# Side-chain changes in a nanobody designed against a Pseudomonas Hpt domain-containing protein

The target, an Hpt domain-containing protein from Pseudomonas, offers a mostly helical surface on which aromatic and aliphatic side chains lie beside charged ones. A binder must cover the nonpolar groups without stranding a charge away from water or a partner. All structures and binding effects described here are computed, and none is measured.

Target sequence: MVFFNRGCLEAVTKGERLAQYDLLAALLESGREDYAKLQVYLKKPDRTELREFSSKLRGVALVVGSEFLVKACVRLEKACASPDSNLEQIYRDGHFLKFNMEVFERAISAELASRN

Starting nanobody (VHH): QVKLQESGGGLVQPGGSLRLSCASSVPVSSILGMGWYRQAPGKQRELVAGINIIGITVYADSVKGRFTISRDDAKNTVFLQMNSLTTEDTAVYYCNAFWEDADEISIYWGQGTQVTVSS

Co-folded model of the target and the binder:
């Protein structure tokens, strides 16, 4: 399991280094914005908001092959959709997603730094 | 059930160092993610440093280059080496773990250890 897949990055950008750099930079910026949103959502969780948030983030994670982030998004989506899940389960899955977003930001930052 | 026990906090002068330990009752190599969080008076708890199951580490911007998180599988312990401490590092430091059992995520916290940086 990986935080992002260089092969997916290559495929999406057709191997062009500038396009890869631009995509990584955009992922870093949007990832920071999404992280801030998640922090706000977790203070007063709403199943609909969190389900929509995790669904959108899962789409991004799939494009870059971030298996850890996809798994965390799927967990939160399922918890928000299930009538059997309570707020405690949503809290745990939400904070697990938050942690994986921290690691994702670190991985993207490290990849950008290695390209200088 | 995962039990986490912190140690190593205390009083230190600015510029000094401390090493925090978080002993786990289960193999740390099997924990999905572990981290050190801190909470200063009047502030929200924040992630300081984390390490995931495959060894990827993360750090808050305010501690990068000064703090190092590491994992010792033989001792079932995660460490936070804190160097070049400033008064802004004063907080209660908590160890945290994300554990999966039966396809469900559980979150465990230690009791916290006080770090005070004061001249």
């Amino acid at each position: 399991m990986v935080f992002f897949n260089r092969g997916c990055l290559e495929a999406v950008t057709k191997g062009e280094r500038l396009a890869q750099y631009d995509l990584l930079a955009a992922l870093l910026e949007s990832g920071r914005e999404d992280y801030a949103k998640l922090q706000v959502y977790l203070k007063k969780p709403d199943r609909t908001e969190l389900r929509e948030f995790s669904s959108k983030l899962r789409g991004v994670a799939l494009v870059v092959g971030s298996e850890f982030l996809v798994k965390a998004c799927v967990r939160l989506e399922k918890a928000c959709a299930s009538p059997d899940s309570n707020l405690e389960q949503i809290y745990r899955d939400g904070h697990f997603l938050k942690f994986n977003m921290e690691v994702f930001e670190r991985a993207i930052s490290a990849e950008l730094a290695s390209r200088n | 059930q995962v039990k986490l026990q912190e140690s190593g906090g205390g009083l230190v002068q600015p510029g000094g160092s401390l090493r925090l330990s978080c002993a786990s009752s289960v193999p740390v190599s099997s924990i999905l993610g572990m981290g050190w969080y801190r909470q200063a008076p009047g502030k929200q708890r924040e992630l300081v440093a984390g390490i995931n199951i495959i060894g990827i580490t993360v750090y808050a911007d305010s501690v990068k280059g000064r703090f190092t998180i590491s994992r010792d599988d033989a001792k079932n312990t995660v460490f936070l080496q804190m160097n070049s401490l400033t008064t802004e590092d004063t907080a209660v430091y908590y160890c945290n773990a994300f554990w999966e059992d039966a396809d469900e995520i559980s979150i465990y916290w230690g009791q916290g250890t006080q770090v005070t940086v004061s001249s």

Residues are numbered sequentially along each chain, not by an antibody scheme. At the start, the binder's CDR2 rests on target Phe3, Phe68, Phe99, Val103 and Arg106. Its CDR3 covers target His95, Phe96 and Phe99 and forms salt bridges with Lys71, Arg75 and Arg92. Every change is in the binder, and each mutant is built on and compared with the best design so far.

Mutant 1. Leu32→Asp in CDR1, with Asn52→Met and Ile56→Ala in CDR2, ranks far worse. The original residues lie against target Phe96, Phe99 and the Phe3/Val103 pair, respectively. The mutant has no reliable bound model, so the loss cannot be traced to any one change.

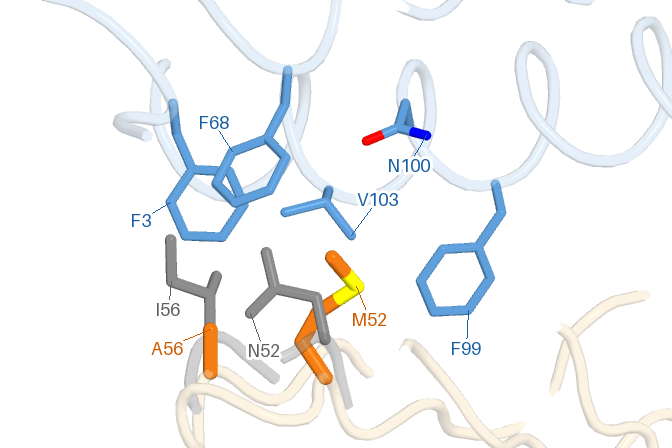
Asn52→Met and Ile56→Ala near target Phe3, Phe68, Phe99 and Val103, with old side chains gray, new ones orange and target residues blue. In every panel, a dashed line is a polar contact in that particular model; the text goes by what most predictions agree on, which may be fewer bonds.

Mutant 2. Ile56→Tyr and Val58→Tyr in CDR2 rank worse. Both rings keep the old contacts, with Tyr56 also reaching target Ala107 and Tyr58 reaching target Glu102. Binder Tyr59 and Asp61 gain polar contacts with target Arg106, but binder Asn52 leaves target Phe99. The added bulk may shift the loop unfavorably.

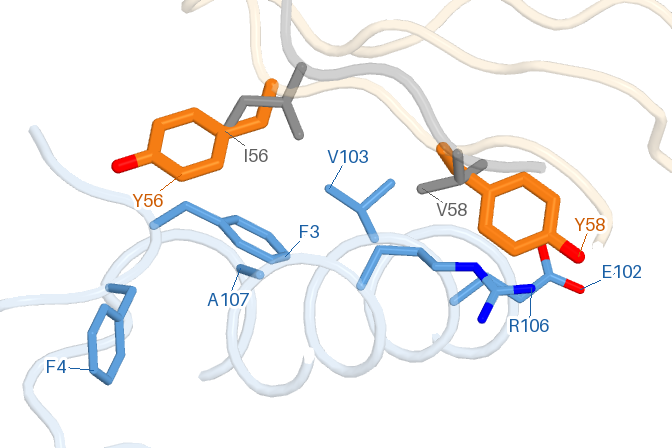
Ile56→Tyr and Val58→Tyr beside target Phe3, Val103, Arg106 and Ala107.

Mutant 3. Gly33→Arg in CDR1, with Phe98→Trp and Ile105→Ser in CDR3, is predicted to destabilize the complex severely. Originally, Gly33 grazes target Phe99, Phe98 sits against target His95, Phe96 and Phe99, and Ile105 covers target Arg75 and Phe96. No dependable pose emerges. Crowding and lost nonpolar cover are both possible causes.

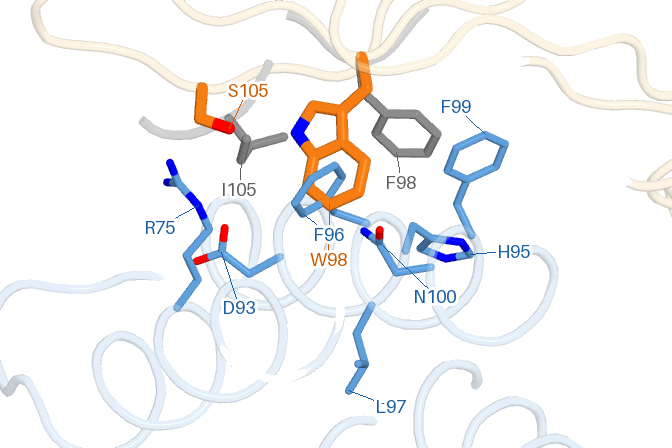
Phe98→Trp and Ile105→Ser, overlaid on the earlier pose, near target Arg75, His95, Phe96 and Phe99.

Mutant 4. Ile54→Gly in CDR2, with Ser106→Asn and Ile107→Glu in CDR3, ranks better. Position 54 gives up target Phe68, position 107 trades target Tyr91 and Arg92 for a glancing contact with His95, and position 106 stays at the fringe of Arg92. In the binder framework, Tyr37 gains a hydrogen bond to target Glu102 and Leu47 meets target Val103, while Asn52 loses target Phe99 and Ile56 loses target Val103. The gain may come from a reseated binder. All three changes are carried forward.

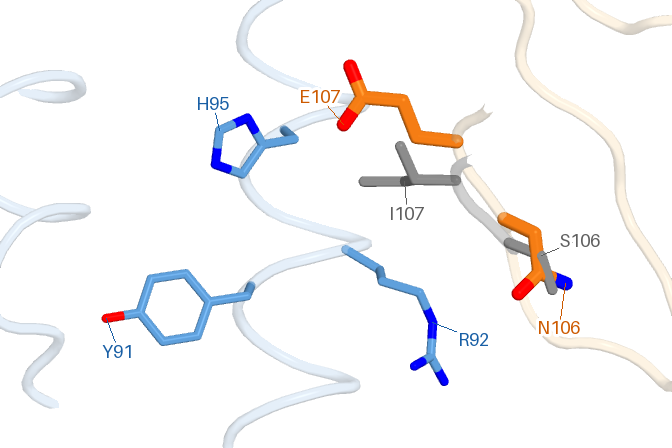
Ser106→Asn and Ile107→Glu beside target Tyr91, Arg92 and His95.

Mutant 5. Asn52→Asp and the reversion Asn106→Ser leave the ranking about the same. Binder Asn52 by now contacts target Phe3 and Phe68, and aspartate keeps only Phe68. Position 106 remains marginal, while binder Glu107 gains a hydrogen bond to target His95. These small differences may cancel, and neither change is kept.

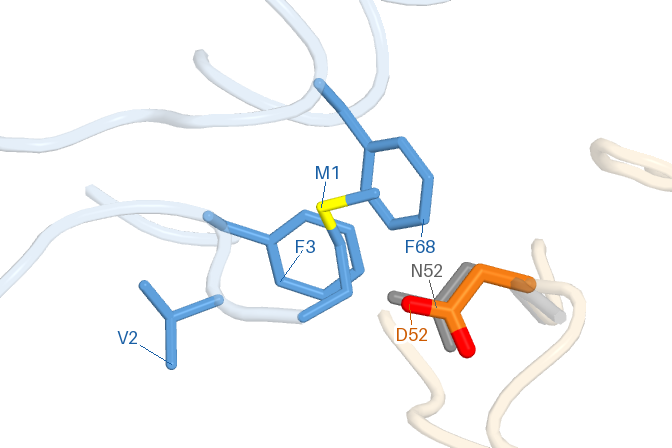
Asn52→Asp near target Phe3 and Phe68.

Mutant 6. With Trp99→His and Glu100→Asp in CDR3, the design ranks far worse. Binder Trp99 has no persistent target contact, whereas Glu100 forms a salt bridge with target Arg75. The mutant cannot be placed with confidence. The shorter acid may fall short of the arginine, or the tryptophan may be needed to support the loop.

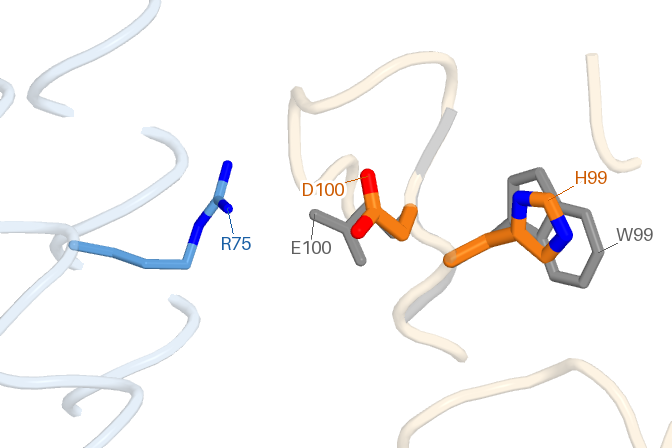
Trp99→His and Glu100→Asp, shown with target Arg75.

Mutant 7. Leu32→Asp, paired with Ala102→Asp in CDR3, is predicted to destabilize the complex greatly. The binder adopts a different pose, in which position 32 leaves target Phe96 for Met1 and Phe68. Binder position 102 has no stable target contact before or after. Added negative charge beside an already acidic CDR3 might be responsible, but the contacts do not show why the pose moves.

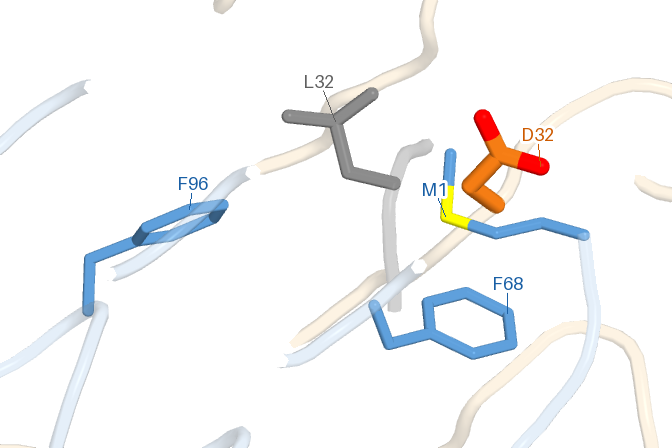
Leu32→Asp with target Met1, Phe68 and Phe96.

Mutant 8. Gly33→Ala, Ile105→Met and Asn106→Arg together rank far worse. Ala33 leans on target Phe99. Met105 keeps target Arg75 and Phe96 and lies against Arg92, but lacks the backbone hydrogen bond that Ile105 makes to it. The binder's new Arg106 also comes close to target Arg92, so charge repulsion plausibly contributes.

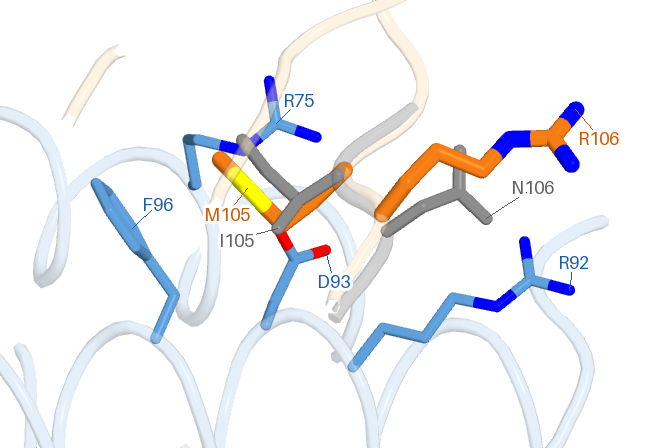
Ile105→Met and Asn106→Arg beside target Arg75, Arg92 and Phe96.

Mutant 9. Leu32→Lys and Asn52→Lys are predicted to destabilize the complex heavily. The replaced residues face aromatic rings, target Phe96 for Leu32 and target Phe3 and Phe68 for Asn52. No trustworthy pose is found. Shielding long cationic side chains from water here could be costly.

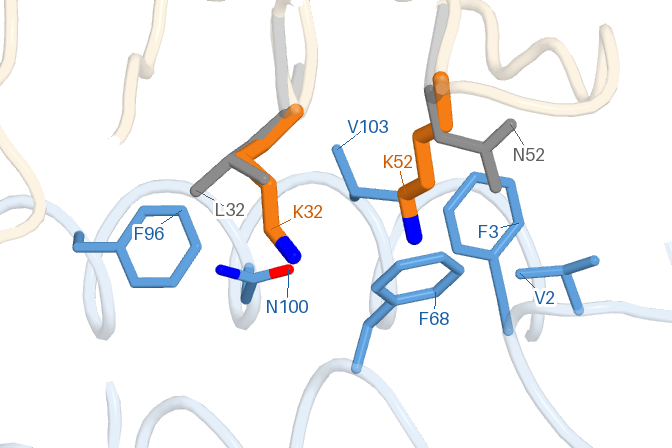
Leu32→Lys and Asn52→Lys, overlaid on the earlier pose, near target Phe3, Phe68 and Phe96.

Mutant 10. Ile56→Ala and Glu104→Arg are predicted to stabilize the complex. Alanine keeps target Phe3 and releases Val2. The CDR3 charge reversal removes a salt bridge with target Arg92 and leaves Arg104 only brushing target Arg75 and Gln89. However, binder Glu100 gains a salt bridge with target Lys71, and Glu107 a hydrogen bond to target His95, which suggests an indirect benefit through loop placement. Both changes are carried forward.

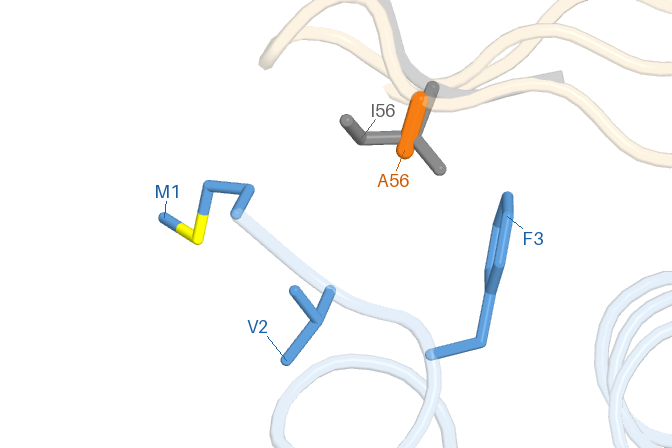
Ile56→Ala beside target Met1, Val2 and Phe3.

Mutant 11. Gly35→Asn in CDR1, Val58→Ala and Ile105→Leu rank far worse, and no credible bound model results. In the best design so far, Gly35 just reaches target Phe99, Val58 nestles among target Phe3, Val103, Arg106 and Ala107, and Ile105 covers target Arg75 and Phe96. Alanine may leave a gap at position 58, or asparagine may lack room at 35.

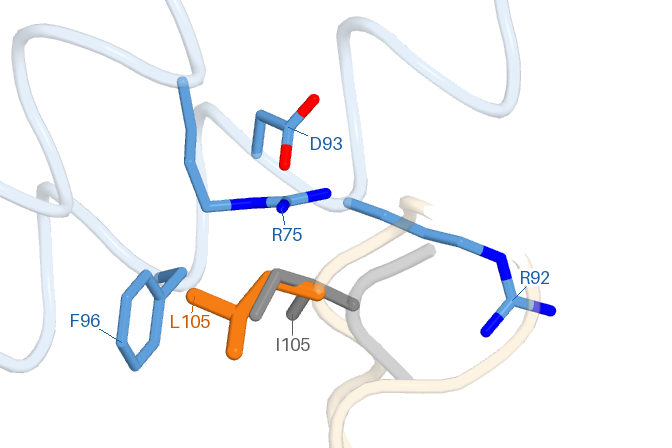
Ile105→Leu, overlaid on the earlier pose, near target Arg75, Arg92, Asp93 and Phe96.

Mutant 12. The pair Asn52→Trp and Phe98→Val ranks far worse. It puts a large ring where asparagine meets target Phe3 and Phe68, and removes the ring that covers target His95, Phe96 and Phe99. The binder's placement becomes uncertain. As in mutant 3, replacing Phe98 accompanies a large loss, though again alongside another change.

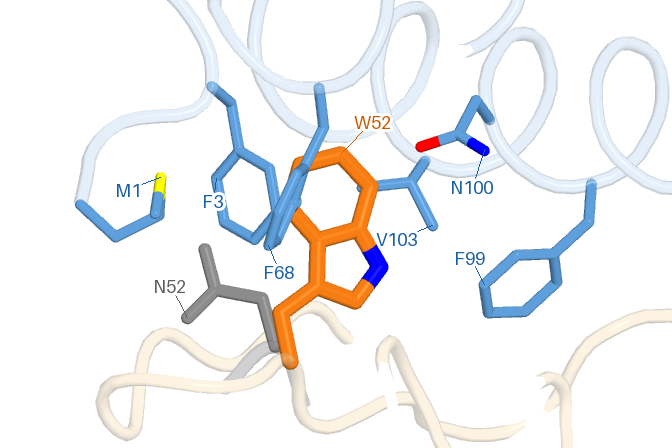
Asn52→Trp near target Phe3, Phe68, Phe99 and Val103.

Mutant 13. A large destabilization is predicted for Val58→Trp with Ile105→Gln, which yields no reliable pose. Tryptophan may be too large for the space between target Phe3, Val103, Arg106 and Ala107. Glutamine, for its part, brings a polar amide to where isoleucine covers target Phe96 and Arg75.

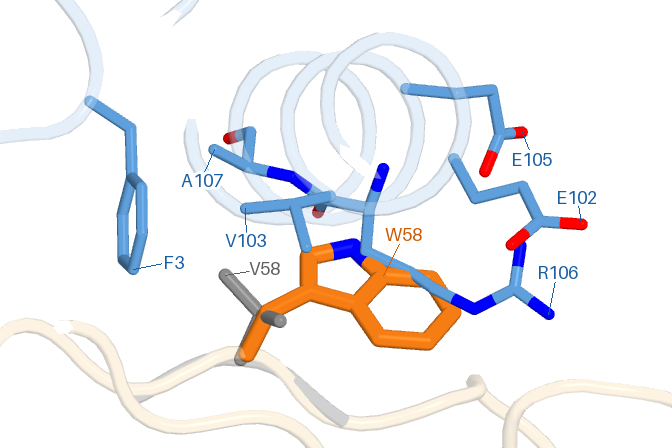
Val58→Trp, overlaid on the earlier pose, near target Phe3, Val103, Arg106 and Ala107.

Mutant 14. Leu32→Asp alone ranks about the same and is not kept. Aspartate stays against target Phe96 and adds a salt bridge with target Lys71, which may offset the loss of nonpolar surface. Binder Ile105 picks up target Arg92 and Asp93, while Ile53 loses target Phe68. The large losses in mutants 1 and 7 therefore probably depend on the accompanying changes or the earlier backgrounds.

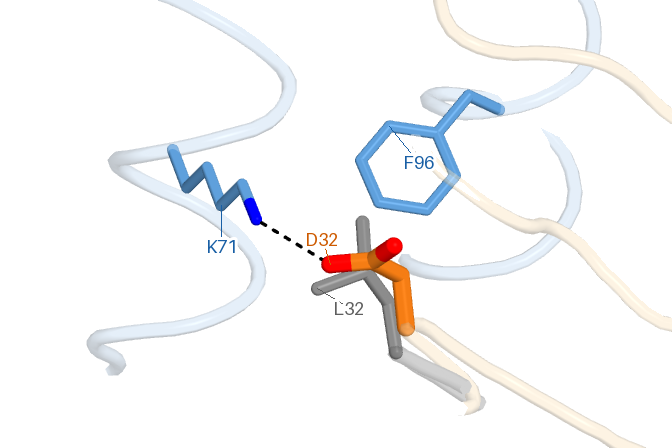
Leu32→Asp with target Lys71 and Phe96.

Mutant 15. Met34→Ile in CDR1, Tyr59→Arg in CDR2 and Ile105→Leu have little net effect on the ranking. Positions 34 and 59 remain peripheral to target Phe99 and Arg106, respectively. Leu105 keeps target Arg75 and Phe96, and adds Asp93 and a backbone hydrogen bond to Arg92. Binder Glu107 settles against target His95, but Glu100 loses target Lys71. Leucine thus seems tolerated, pointing to the other changes in mutant 11. Nothing is carried forward.

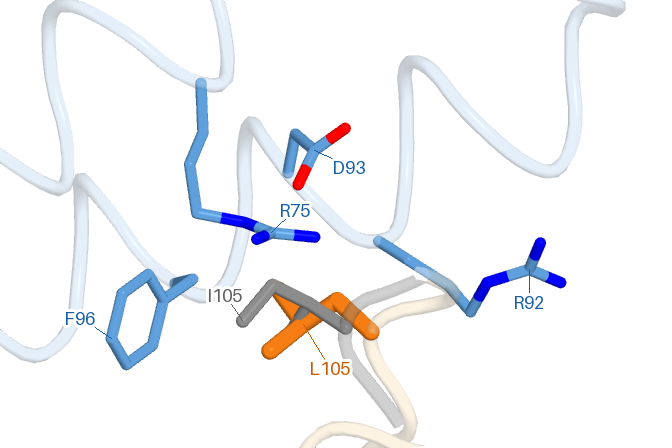
Ile105→Leu beside target Arg75, Arg92, Asp93 and Phe96.

Mutant 16. Leu32→Glu, Gly35→Ser and Arg104→Phe rank far worse. Glu32 contacts target Lys71 and Phe96 much as aspartate does, Ser35 stays marginal to target Phe99, and Phe104 lies on target Gln89. Binder Asn106 gains target Arg92, but Leu47 loses both its packing and its backbone hydrogen bond with target Arg106, and Glu107 loses its hydrogen bond to target His95. These distant losses may explain more than the local contacts do.

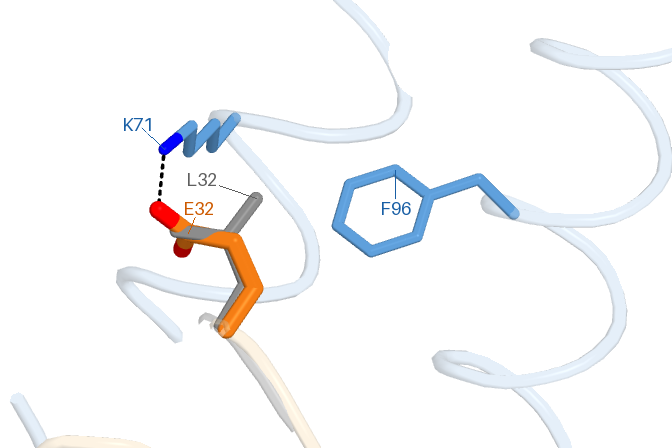
Leu32→Glu with target Lys71 and Phe96.

Mutant 17. Val58→Ser, Tyr59→Lys and Glu107→Pro are predicted to destabilize the complex strongly. Serine retains target Phe3 but gives up Val103, Arg106 and Ala107, while Lys59 remains peripheral. Proline exchanges the hydrogen bond to target His95 for contact with Arg92, and binder Glu100 loses target Lys71. Lost packing at position 58 is a likely contributor, though proline may also distort CDR3.

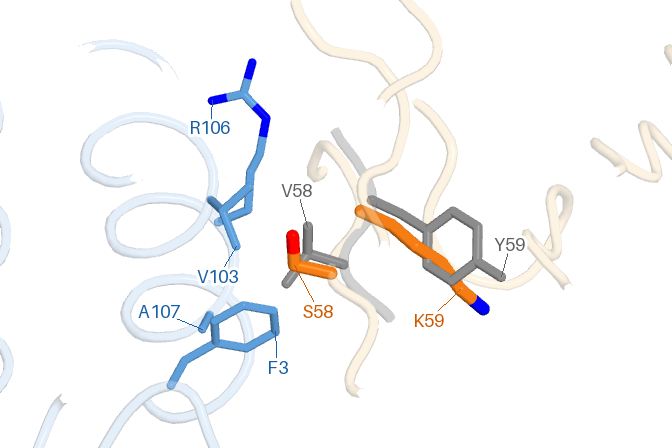
Val58→Ser and Tyr59→Lys near target Phe3, Val103, Arg106 and Ala107.

Mutant 18. Asn52→Met alone ranks better and is kept. Methionine holds target Phe3 and Phe68 and extends to Phe99 and Val103. Its flexible, uncharged side chain appears to fill this nonpolar hollow well enough to outweigh losing the binder's Ile53 contact with target Phe68, Glu100 bridge to Lys71 and Glu107 hydrogen bond to His95. The same change appears in mutant 1, so its value evidently depends on the surrounding sequence.

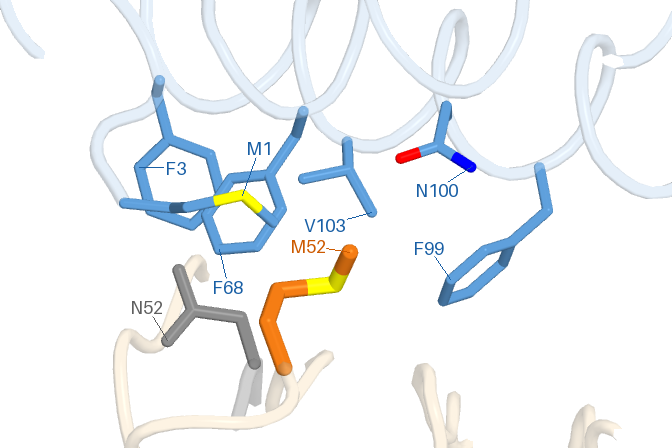
Asn52→Met among target Phe3, Phe68, Phe99 and Val103.

Mutant 18 is the best design overall. It carries Asn52→Met, Ile54→Gly, Ile56→Ala, Glu104→Arg, Ser106→Asn and Ile107→Glu, ranks far better than the start, and has a confidently predicted interface.

Final nanobody: QVKLQESGGGLVQPGGSLRLSCASSVPVSSILGMGWYRQAPGKQRELVAGIMIGGATVYADSVKGRFTISRDDAKNTVFLQMNSLTTEDTAVYYCNAFWEDADRINEYWGQGTQVTVSS

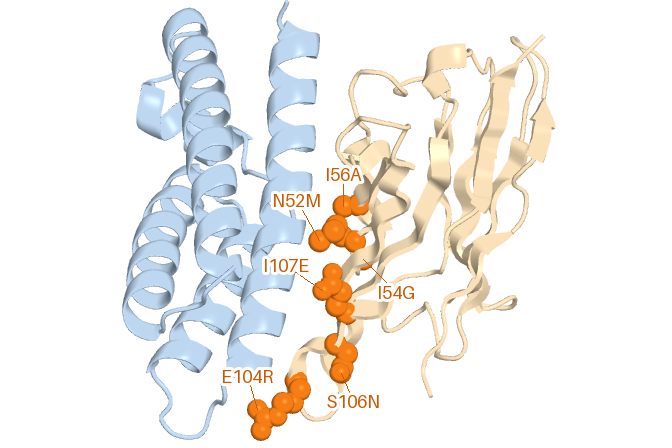
The final complex, with the target pale blue, the binder pale orange and side chains that differ from the start as orange spheres.

For this target, the predictions favor a closely fitted nonpolar center. At binder position 52 they favor methionine, reaching target Phe3, Phe68, Phe99 and Val103, the only gain isolated by a single change. They also support keeping Phe98 over target His95, Phe96 and Phe99, valine at 58 beside target Val103 and Ala107, and isoleucine or leucine at 105 over target Arg75 and Phe96. Position 32 accepts leucine or, with target Lys71 in reach, aspartate. Small residues suffice at 54 and 56.

Around this center, the modelled interface uses polar side chains: binder Glu100 pairs with target Arg75, Arg104 with Gln89, Tyr37 with Glu102 and Asp61 with Ser109. The backbones of binder Asp103 and Leu47 bond to target Arg75 and Arg106, respectively.

The predictions disfavor replacing Val58 or Phe98 with larger or smaller residues, enlarging Gly33 or Gly35, and placing lysine at 32 or 52, tryptophan at 52, a polar residue at 105, or arginine at 106 next to target Arg92. Each of these appears only in combination with other changes, so the individual penalties remain inferences.